# Side-chain replacements in a minibinder for a cyanobacterial universal stress protein

The target was a universal stress protein from Cyanobacteriota.

Target sequence: MPQKILVAVDESPFAEIVFDQALKMANAFQSSLMVLHVLSLDEESSPQMPLAASGPGSYVVLETAVMDAYQERWQEYEEKGVTQLQSFTDRATQAGIATEFSQLSGRPGKVICNLAKNWQADLIVVGRRGRSGFGEFFLGSVSTYVVHHAPCPVMVVPAKTST

Starting binder: SNEVKVNKREVYEIAKNHIYDKFSELYEETGTARMSEKDIENIIDETLAHYKDEFTEKQLEVLKEYIRKLVYLLVTPLQRGERRNPLN

Modelled complex:
Amino acid sequence: MPQKILVAVDESPFAEIVFDQALKMANAFQSSLMVLHVLSLDEESSPQMPLAASGPGSYVVLETAVMDAYQERWQEYEEKGVTQLQSFTDRATQAGIATEFSQLSGRPGKVICNLAKNWQADLIVVGRRGRSGFGEFFLGSVSTYVVHHAPCPVMVVPAKTST
Amino acid sequence: SNEVKVNKREVYEIAKNHIYDKFSELYEETGTARMSEKDIENIIDETLAHYKDEFTEKQLEVLKEYIRKLVYLLVTPLQRGERRNPLN
């Protein structure tokens, strides 16, 4: 019976489904819950660095306006992530589940597995997909990494709606 | 002149990989992703090393300052430590 459940969420609408499944598991087993959001440069919803297209090259200049806009978008993204984590945590707490949240940085799969090890998670809950489209016949890149490297059992939550 | 042209996407990808590699090391060693100024300087130097044979010393100084700005821009939002609410 899992005593410590780690659930990883992103900022997509799918996060609600992933969190709800983790909460159901925690409620069924009276587990404690850790809700994790990983800040990643490669996440679809994260701010993107406006770089010139490939080509002969360009002068090595980072304009102040570009840097300021990028930093502002990151601050908004981080704050939105914490607000979401707080909302999930409040809902779990109202359901009687001892809950923590963390916002960490790096490659999502590695961060998830490392926190699971260090926090001693008994179950990891992740979404199935890291992207959409017809080419998705199996796990997304994050869930694939987690399934292969996790220190404990992994629950992979499939998307309910597809396009 | 001291003008430097590079493929900025390439520089970004190299810097990003060094940043991520350092986070992986830190998570394994400490369980957190807090980089020191020395860690950041090493990332800058490792990224610059990719270009050491392509440019003059003066051009490398210009490129290093671009890489420094880029690395700090990428690391600063990621550098914030673990965020936890008080347990309920």
């Amino acid at each position: 019976m899992p005593q410590k459940i780690l659930v990883a969420v992103d900022e997509s609408p799918f996060a609600e489904i992933v969190f709800d499944q983790a909460l159901k598991m925690a409620n069924a087993f009276q587990s404690s819950l850790m809700v994790l959001h990983v800040l990643s440069l490669d996440e679809e919803s994260s701010p993107q660095m406006p770089l010139a297209a490939s080509g002969p090259g360009s002068y090595v200049v980072l304009e102040t306006a570009v840097m300021d806009a990028y930093q502002e978008r990151w601050q908004e993204y981080e704050e939105k992530g914490v607000t979401q984590l707080q909302s999930f945590t409040d809902r779990a707490t109202q359901a009687g589940i001892a809950t923590e949240f963390s916002q960490l940085s790096g490659r999502p799969g590695k961060v998830i597995c490392n926190l699971a090890k260090n926090w001693q998670a008994d179950l990891i809950v992740v979404g199935r997909r890291g992207r959409s489209g017809f080419g998705e016949f199996f796990l997304g890149s994050v869930s694939t990494y987690v399934v292969h490297h996790a220190p404990c059992p992994v629950m992979v939550v499939p998307a309910k709606t597809s396009t | 002149s001291n003008e430097v042209k590079v493929n900025k996407r390439e520089v970004y990808e190299i810097a990003k990989n060094h940043i991520y590699d350092k986070f992986s090391e830190l998570y394994e060693e400490t369980g957190t992703a807090r980089m020191s100024e020395k860690d950041i300087e090493n990332i800058i130097d490792e990224t610059l090393a990719h270009y050491k044979d392509e440019f003059t010393e003066k051009q490398l100084e210009v490129l290093k300052e671009y890489i420094r700005k880029l690395v700090y821009l990428l690391v600063t939002p990621l550098q914030r430590g673990e965020r936890r609410n008080p347990l309920n």

All structures and binding changes here were predicted by computer, not measured.

## Trial 1: L78V and N85L

L78V with N85L was predicted to destabilize the complex, so the starting binder stayed. Its helical Leu78 had reached the target's Leu39, Leu41, Trp74 and Ser105, whereas the shorter valine lost both leucines. Leu85 also only grazed target Phe101, where asparagine had rested. Either loss could have been responsible.

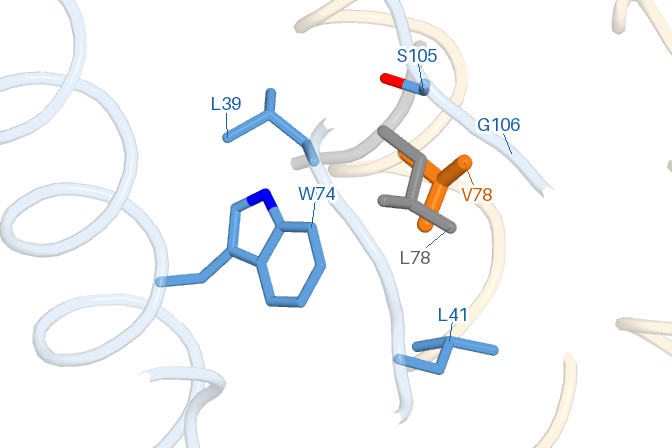
L78V, with the old side chain gray, the new one orange, and target residues including Leu39, Leu41 and Trp74 blue. Only one of the repeated predictions is pictured each time, with dashes for its possible hydrogen bonds; the discussion ignores those that don't recur across predictions.

## Trial 2: K16Y, F23Q and E82A

The combination of K16Y, F23Q and E82A was also predicted to be destabilizing and was dropped. Tyr16 hydrogen-bonded to the target's Asp42 but, being neutral, could not keep lysine's salt bridge. Gln23 gained a hydrogen bond to target Ser105, while Ala82 largely gave up target Leu104. The binder's Leu78 again lost both leucine partners.

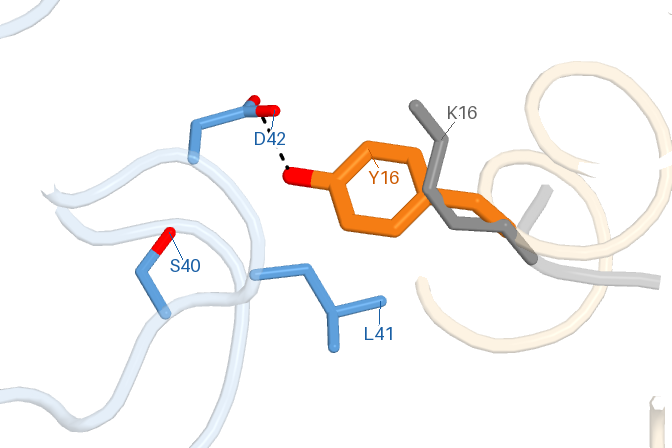
K16Y beside the target's Ser40, Leu41 and Asp42.

## Trial 3: R80Q and R84M

R80Q and R84M left the predicted stability about unchanged and were not kept. The binder's Arg80 and Arg84 had formed salt bridges with the target's Glu78 and Glu100, respectively, and the neutral replacements removed both. These ion pairs apparently contributed little, as is common when water competes for the charges.

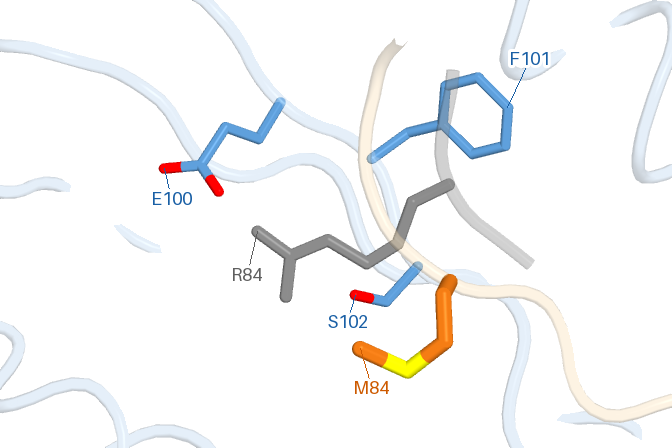
R84M near the target's Glu100, Phe101 and Ser102.

## Trial 4: Y12N, L70Y and R80S

A large destabilization was predicted for Y12N, L70Y and R80S, which were discarded. The ring of Tyr12, on the binder's first helix, had covered the target's Met49 and Leu51, and the small, polar asparagine hardly reached this greasy loop. Tyr70 picked up Met49, while Ser80 lost the bridge to target Glu78. Since that bridge had seemed dispensable, suspicion fell on the missing ring or the added bulk at 70.

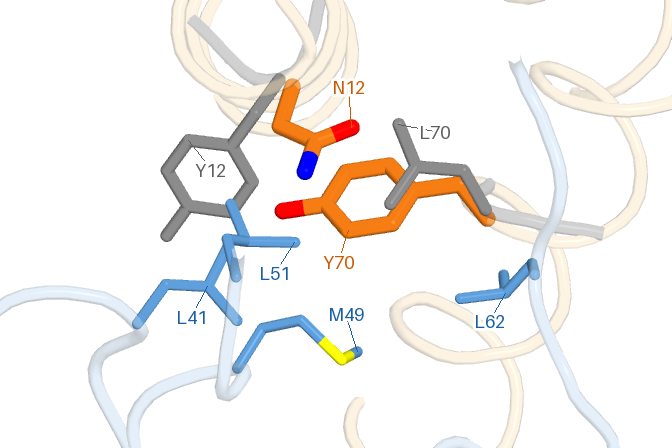
Y12N and L70Y with the target's Leu41, Met49, Leu51 and Leu62.

## Trial 5: Y27W and P77M

Y27W plus P77M was predicted to stabilize the complex and became the best design so far. Pro77 had touched only the target's Trp74. Methionine, long and flexible, also lay against Tyr70 and Gln71 on that target helix, and its backbone hydrogen-bonded to Trp74. Trp27 traded tyrosine's contacts with target Ser105 and Val111 for Leu104, keeping Asn114. The broader coverage by Met77 was a plausible cause, though it was never tested alone.

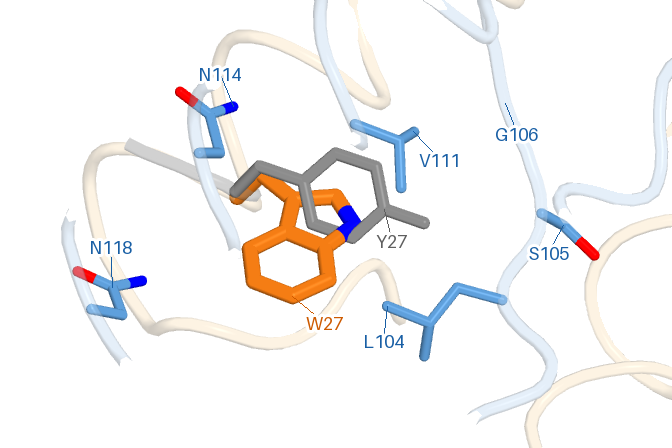
Y27W among the target's Leu104, Ser105, Val111 and Asn114.

## Trial 6: V4F, F23H and W27F

Adding V4F, F23H and W27F was predicted to stabilize the complex further, and all were carried forward. Binder Phe23 had been left without a steady partner, but histidine's polar ring hydrogen-bonded to the backbone of target Ser105, which may have helped. Phe27 retained only target Asn114. Phe4 stayed against target Val60, although valine's backbone hydrogen bond there disappeared. Elsewhere, binder Tyr12 gained a hydrogen bond to the target's Leu41 backbone.

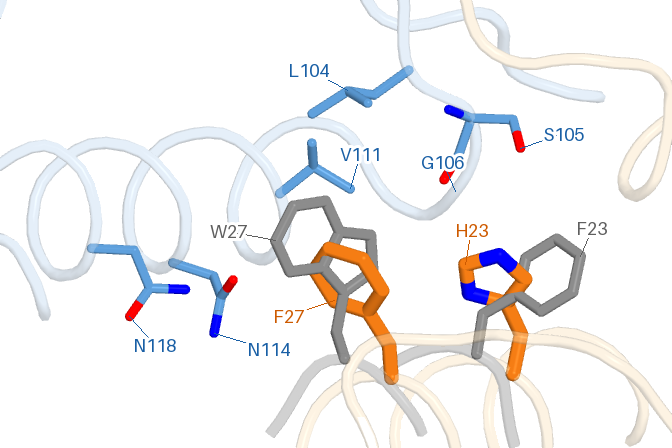
W27F and F23H near the target's Leu104, Ser105 and Asn114.

## Trial 7: E3D, F4Y and L74G

Relative to that new design, E3D, F4Y and L74G were predicted to destabilize the complex and were set aside. The shorter Asp3 lost glutamate's hydrogen bond and packing with target Tyr59, and Tyr4 moved from target Val60 to Tyr59. Gly74 largely gave up leucine's contacts with the target's Leu41 and Tyr70. Glycine also tends to loosen a helix, which could have added to the cost.

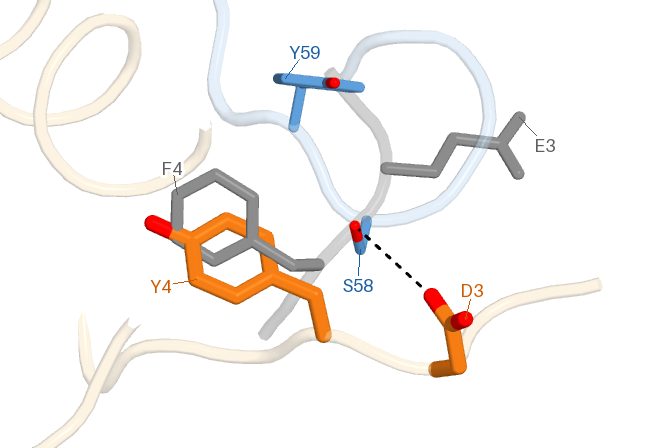
E3D and F4Y by the target's Ser58 and Tyr59, with the old binder laid onto the new pose.

## Trial 8: V6N, K8Y and P86H

V6N, K8Y and P86H lowered the predicted stability, leaving the best design so far in place. Polar Asn6 abandoned valine's nonpolar contact with target Val60. Tyr8 reached Val60 instead, but lost lysine's contact with target Leu51 and its hydrogen bond to the Tyr59 backbone. His86, like proline, only brushed target Glu100, so the looser hold on the target loop seemed the likelier cause.

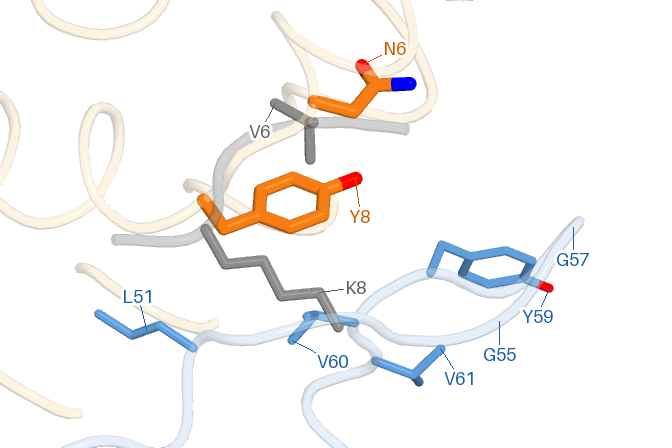
K8Y and V6N near the target's Leu51, Tyr59, Val60 and Val61.

## Trial 9: D21H and L74M

The pair D21H and L74M was predicted to destabilize the complex and was not retained. Binder Asp21 had formed a salt bridge with target Arg107, while histidine, lacking a negative charge, found no lasting partner. Met74 kept target Leu41 but lost Tyr70. Either the charge or leucine's branched shape may have mattered.

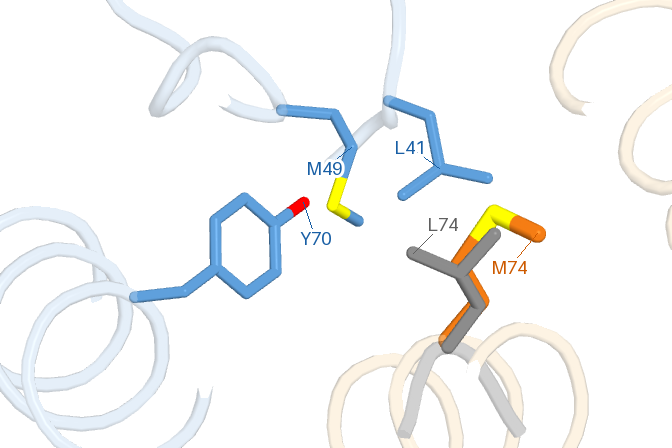
L74M with the target's Leu41, Met49 and Tyr70.

## Trial 10: E3Q, H23Q and F27R

With E3Q, H23Q and F27R, the complex was predicted to be more stable, making this the best design so far. Arg27 kept the contact with target Asn114 and added a hydrogen bond to the Ser105 backbone, which phenylalanine's side chain could not offer. Gln23 also hydrogen-bonded to Ser105. Gln3 stayed against target Tyr59 without glutamate's hydrogen bond, and binder Val6 regained backbone pairing with target Ser58. Gln23 had also appeared in the destabilized variant of trial 2, so it was no guarantee of a gain.

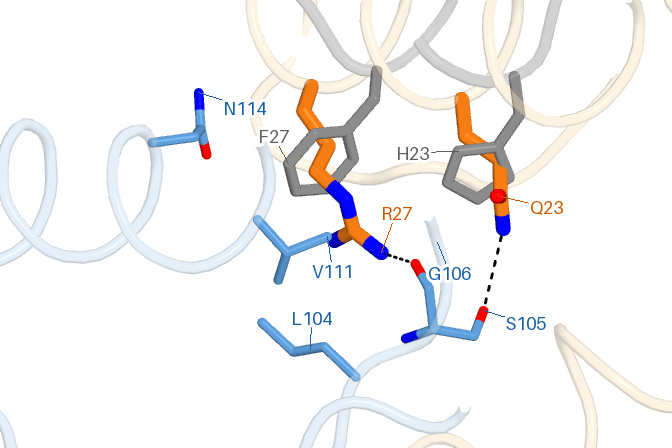
F27R and H23Q beside the target's Leu104, Ser105 and Asn114.

## Trial 11: L78V, E82L and P86K

L78V, E82L and P86K were predicted to destabilize the complex severely and were rejected. Binder Glu82 had by then been lying against target Leu104 and hydrogen-bonding to Ser105, including its backbone. Leucine's side chain could make no such bonds and hardly engaged the strand. Val78 kept its backbone bond to Ser105 but lost its packing there, while Lys86 remained marginal. A weaker grip around Ser105 probably accounted for much of the drop.

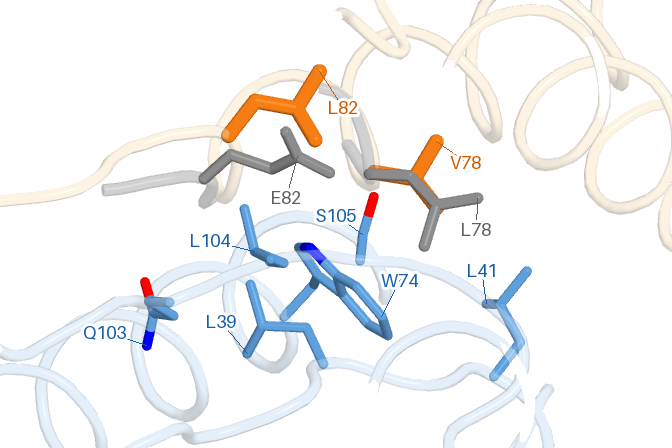
L78V and E82L near the target's Leu41, Trp74, Leu104 and Ser105.

## Trial 12: K5L, R9Q and L74Y

Destabilization was also predicted for K5L, R9Q and L74Y, so none was kept. Leu5 preserved lysine's contacts with target Gly57, Ser58 and Tyr59, and Tyr74 added target Tyr70 to Leu41. The shorter Gln9, however, lost arginine's hydrogen bond to the target's Met49 backbone and most of its contact with Leu51. Binder Tyr12 lost Met49 too, suggesting that this loop was less securely held.

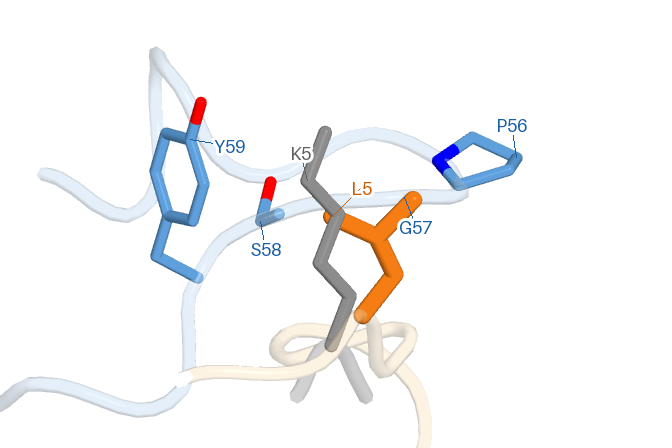
K5L along the target's Pro56, Gly57, Ser58 and Tyr59.

## Trial 13: L73N, L74A and L78E

L73N, L74A and L78E together were predicted to be strongly destabilizing and were discarded. The variant could not be placed reliably on the target, so its contacts were unknown. The three leucines on the binder's third helix had covered the target's Gln71, Leu41, Trp74 and Ser105. Removing that much hydrocarbon and bringing a charge to a largely nonpolar patch probably undermined the interface core.

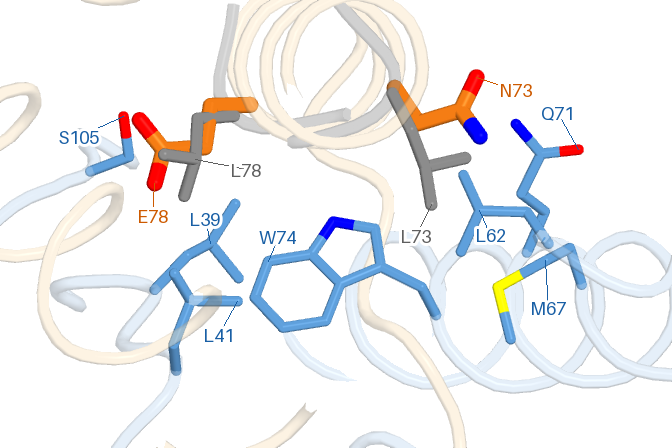
L78E and L73N near the target's Leu41, Gln71, Trp74 and Ser105, with the variant laid onto the earlier design's pose.

## Trial 14: Y12K, R27Y and M77L

Y12K, R27Y and M77L were predicted to destabilize the complex and were not adopted. Yet each replacement kept its predecessor's target partners: Met49 and Leu51 for Lys12, Ser105 and Asn114 for Tyr27, and Tyr70, Gln71 and Trp74 for Leu77. Tyr27 even added target Val111. These contacts did not explain the result, though elsewhere binder Glu28 lost its salt bridge to target Lys117, and binder Leu74 lost target Leu41.

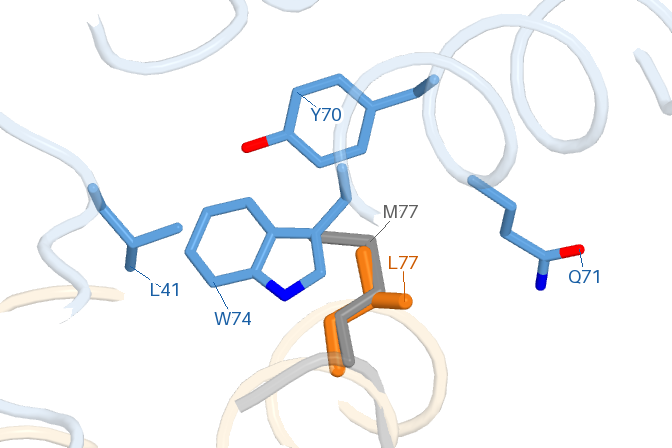
M77L with the target's Leu41, Tyr70, Gln71 and Trp74.

## Trial 15: K8A, Y20H and N85Y

Predicted stability fell sharply with K8A, Y20H and N85Y, and they were dropped. Binder Lys8 had stretched across the target's Leu51, Ser58 and Val60 and hydrogen-bonded to the backbones of Tyr59 and Val61. Alanine lost nearly all of this. Tyr85 still touched target Phe101 but lost the backbone pairing, while His20 kept tyrosine's contacts with target Leu41, Gly106 and Arg107. The contacts pointed mostly to positions 8 and 85.

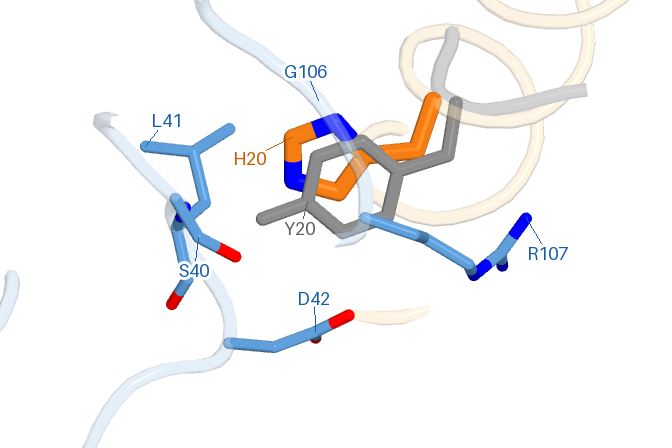
Y20H among the target's Leu41, Gly106 and Arg107.

## What this target wants from a binder

The best design overall came from trial 10 and carried E3Q, V4F, F23Q, Y27R and P77M. Its interface was modelled with confidence, and it was predicted to form a far more stable complex than the starting binder.

Final binder: SNQFKVNKREVYEIAKNHIYDKQSELREETGTARMSEKDIENIIDETLAHYKDEFTEKQLEVLKEYIRKLVYLLVTMLQRGERRNPLN

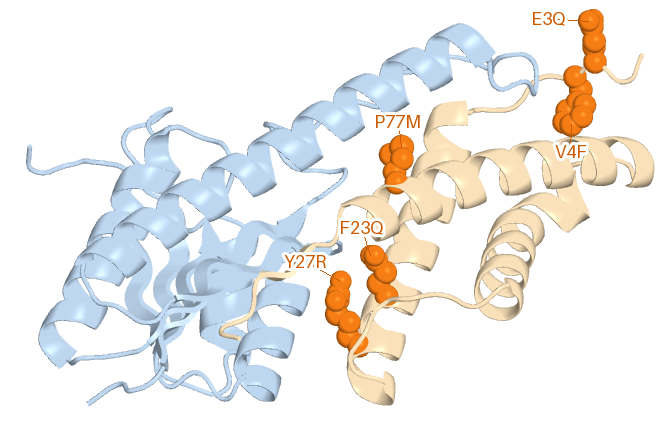
The final complex, with the target pale blue, the binder pale orange and side chains that differ from the start as orange spheres.

Because replacements always came in groups, preferences at single positions remained inferences. The predictions favored a nonpolar core of binder Leu73, Leu74, Met77 and Leu78 against the target's Leu41 and its helix bearing Tyr70, Gln71 and Trp74. For the target loop from Met49 to Val61, they favored nonpolar residues at binder positions 4 and 6, long hydrogen-bond donors at 8 and 9, and tyrosine at 12.

Around target Ser105, they favored polar side chains: binder Gln23, Arg27 and Glu82. The preferred design also paired binder Lys16, Asp21 and Glu28 with target Asp42, Arg107 and Lys117, whereas the original salt bridges from binder positions 80 and 84 looked expendable.

The predictions argued against shrinking the core leucines or making them polar, shortening binder residues 8, 9 or 12, and giving up the hydrogen bonds to the target's Ser105 and Phe101.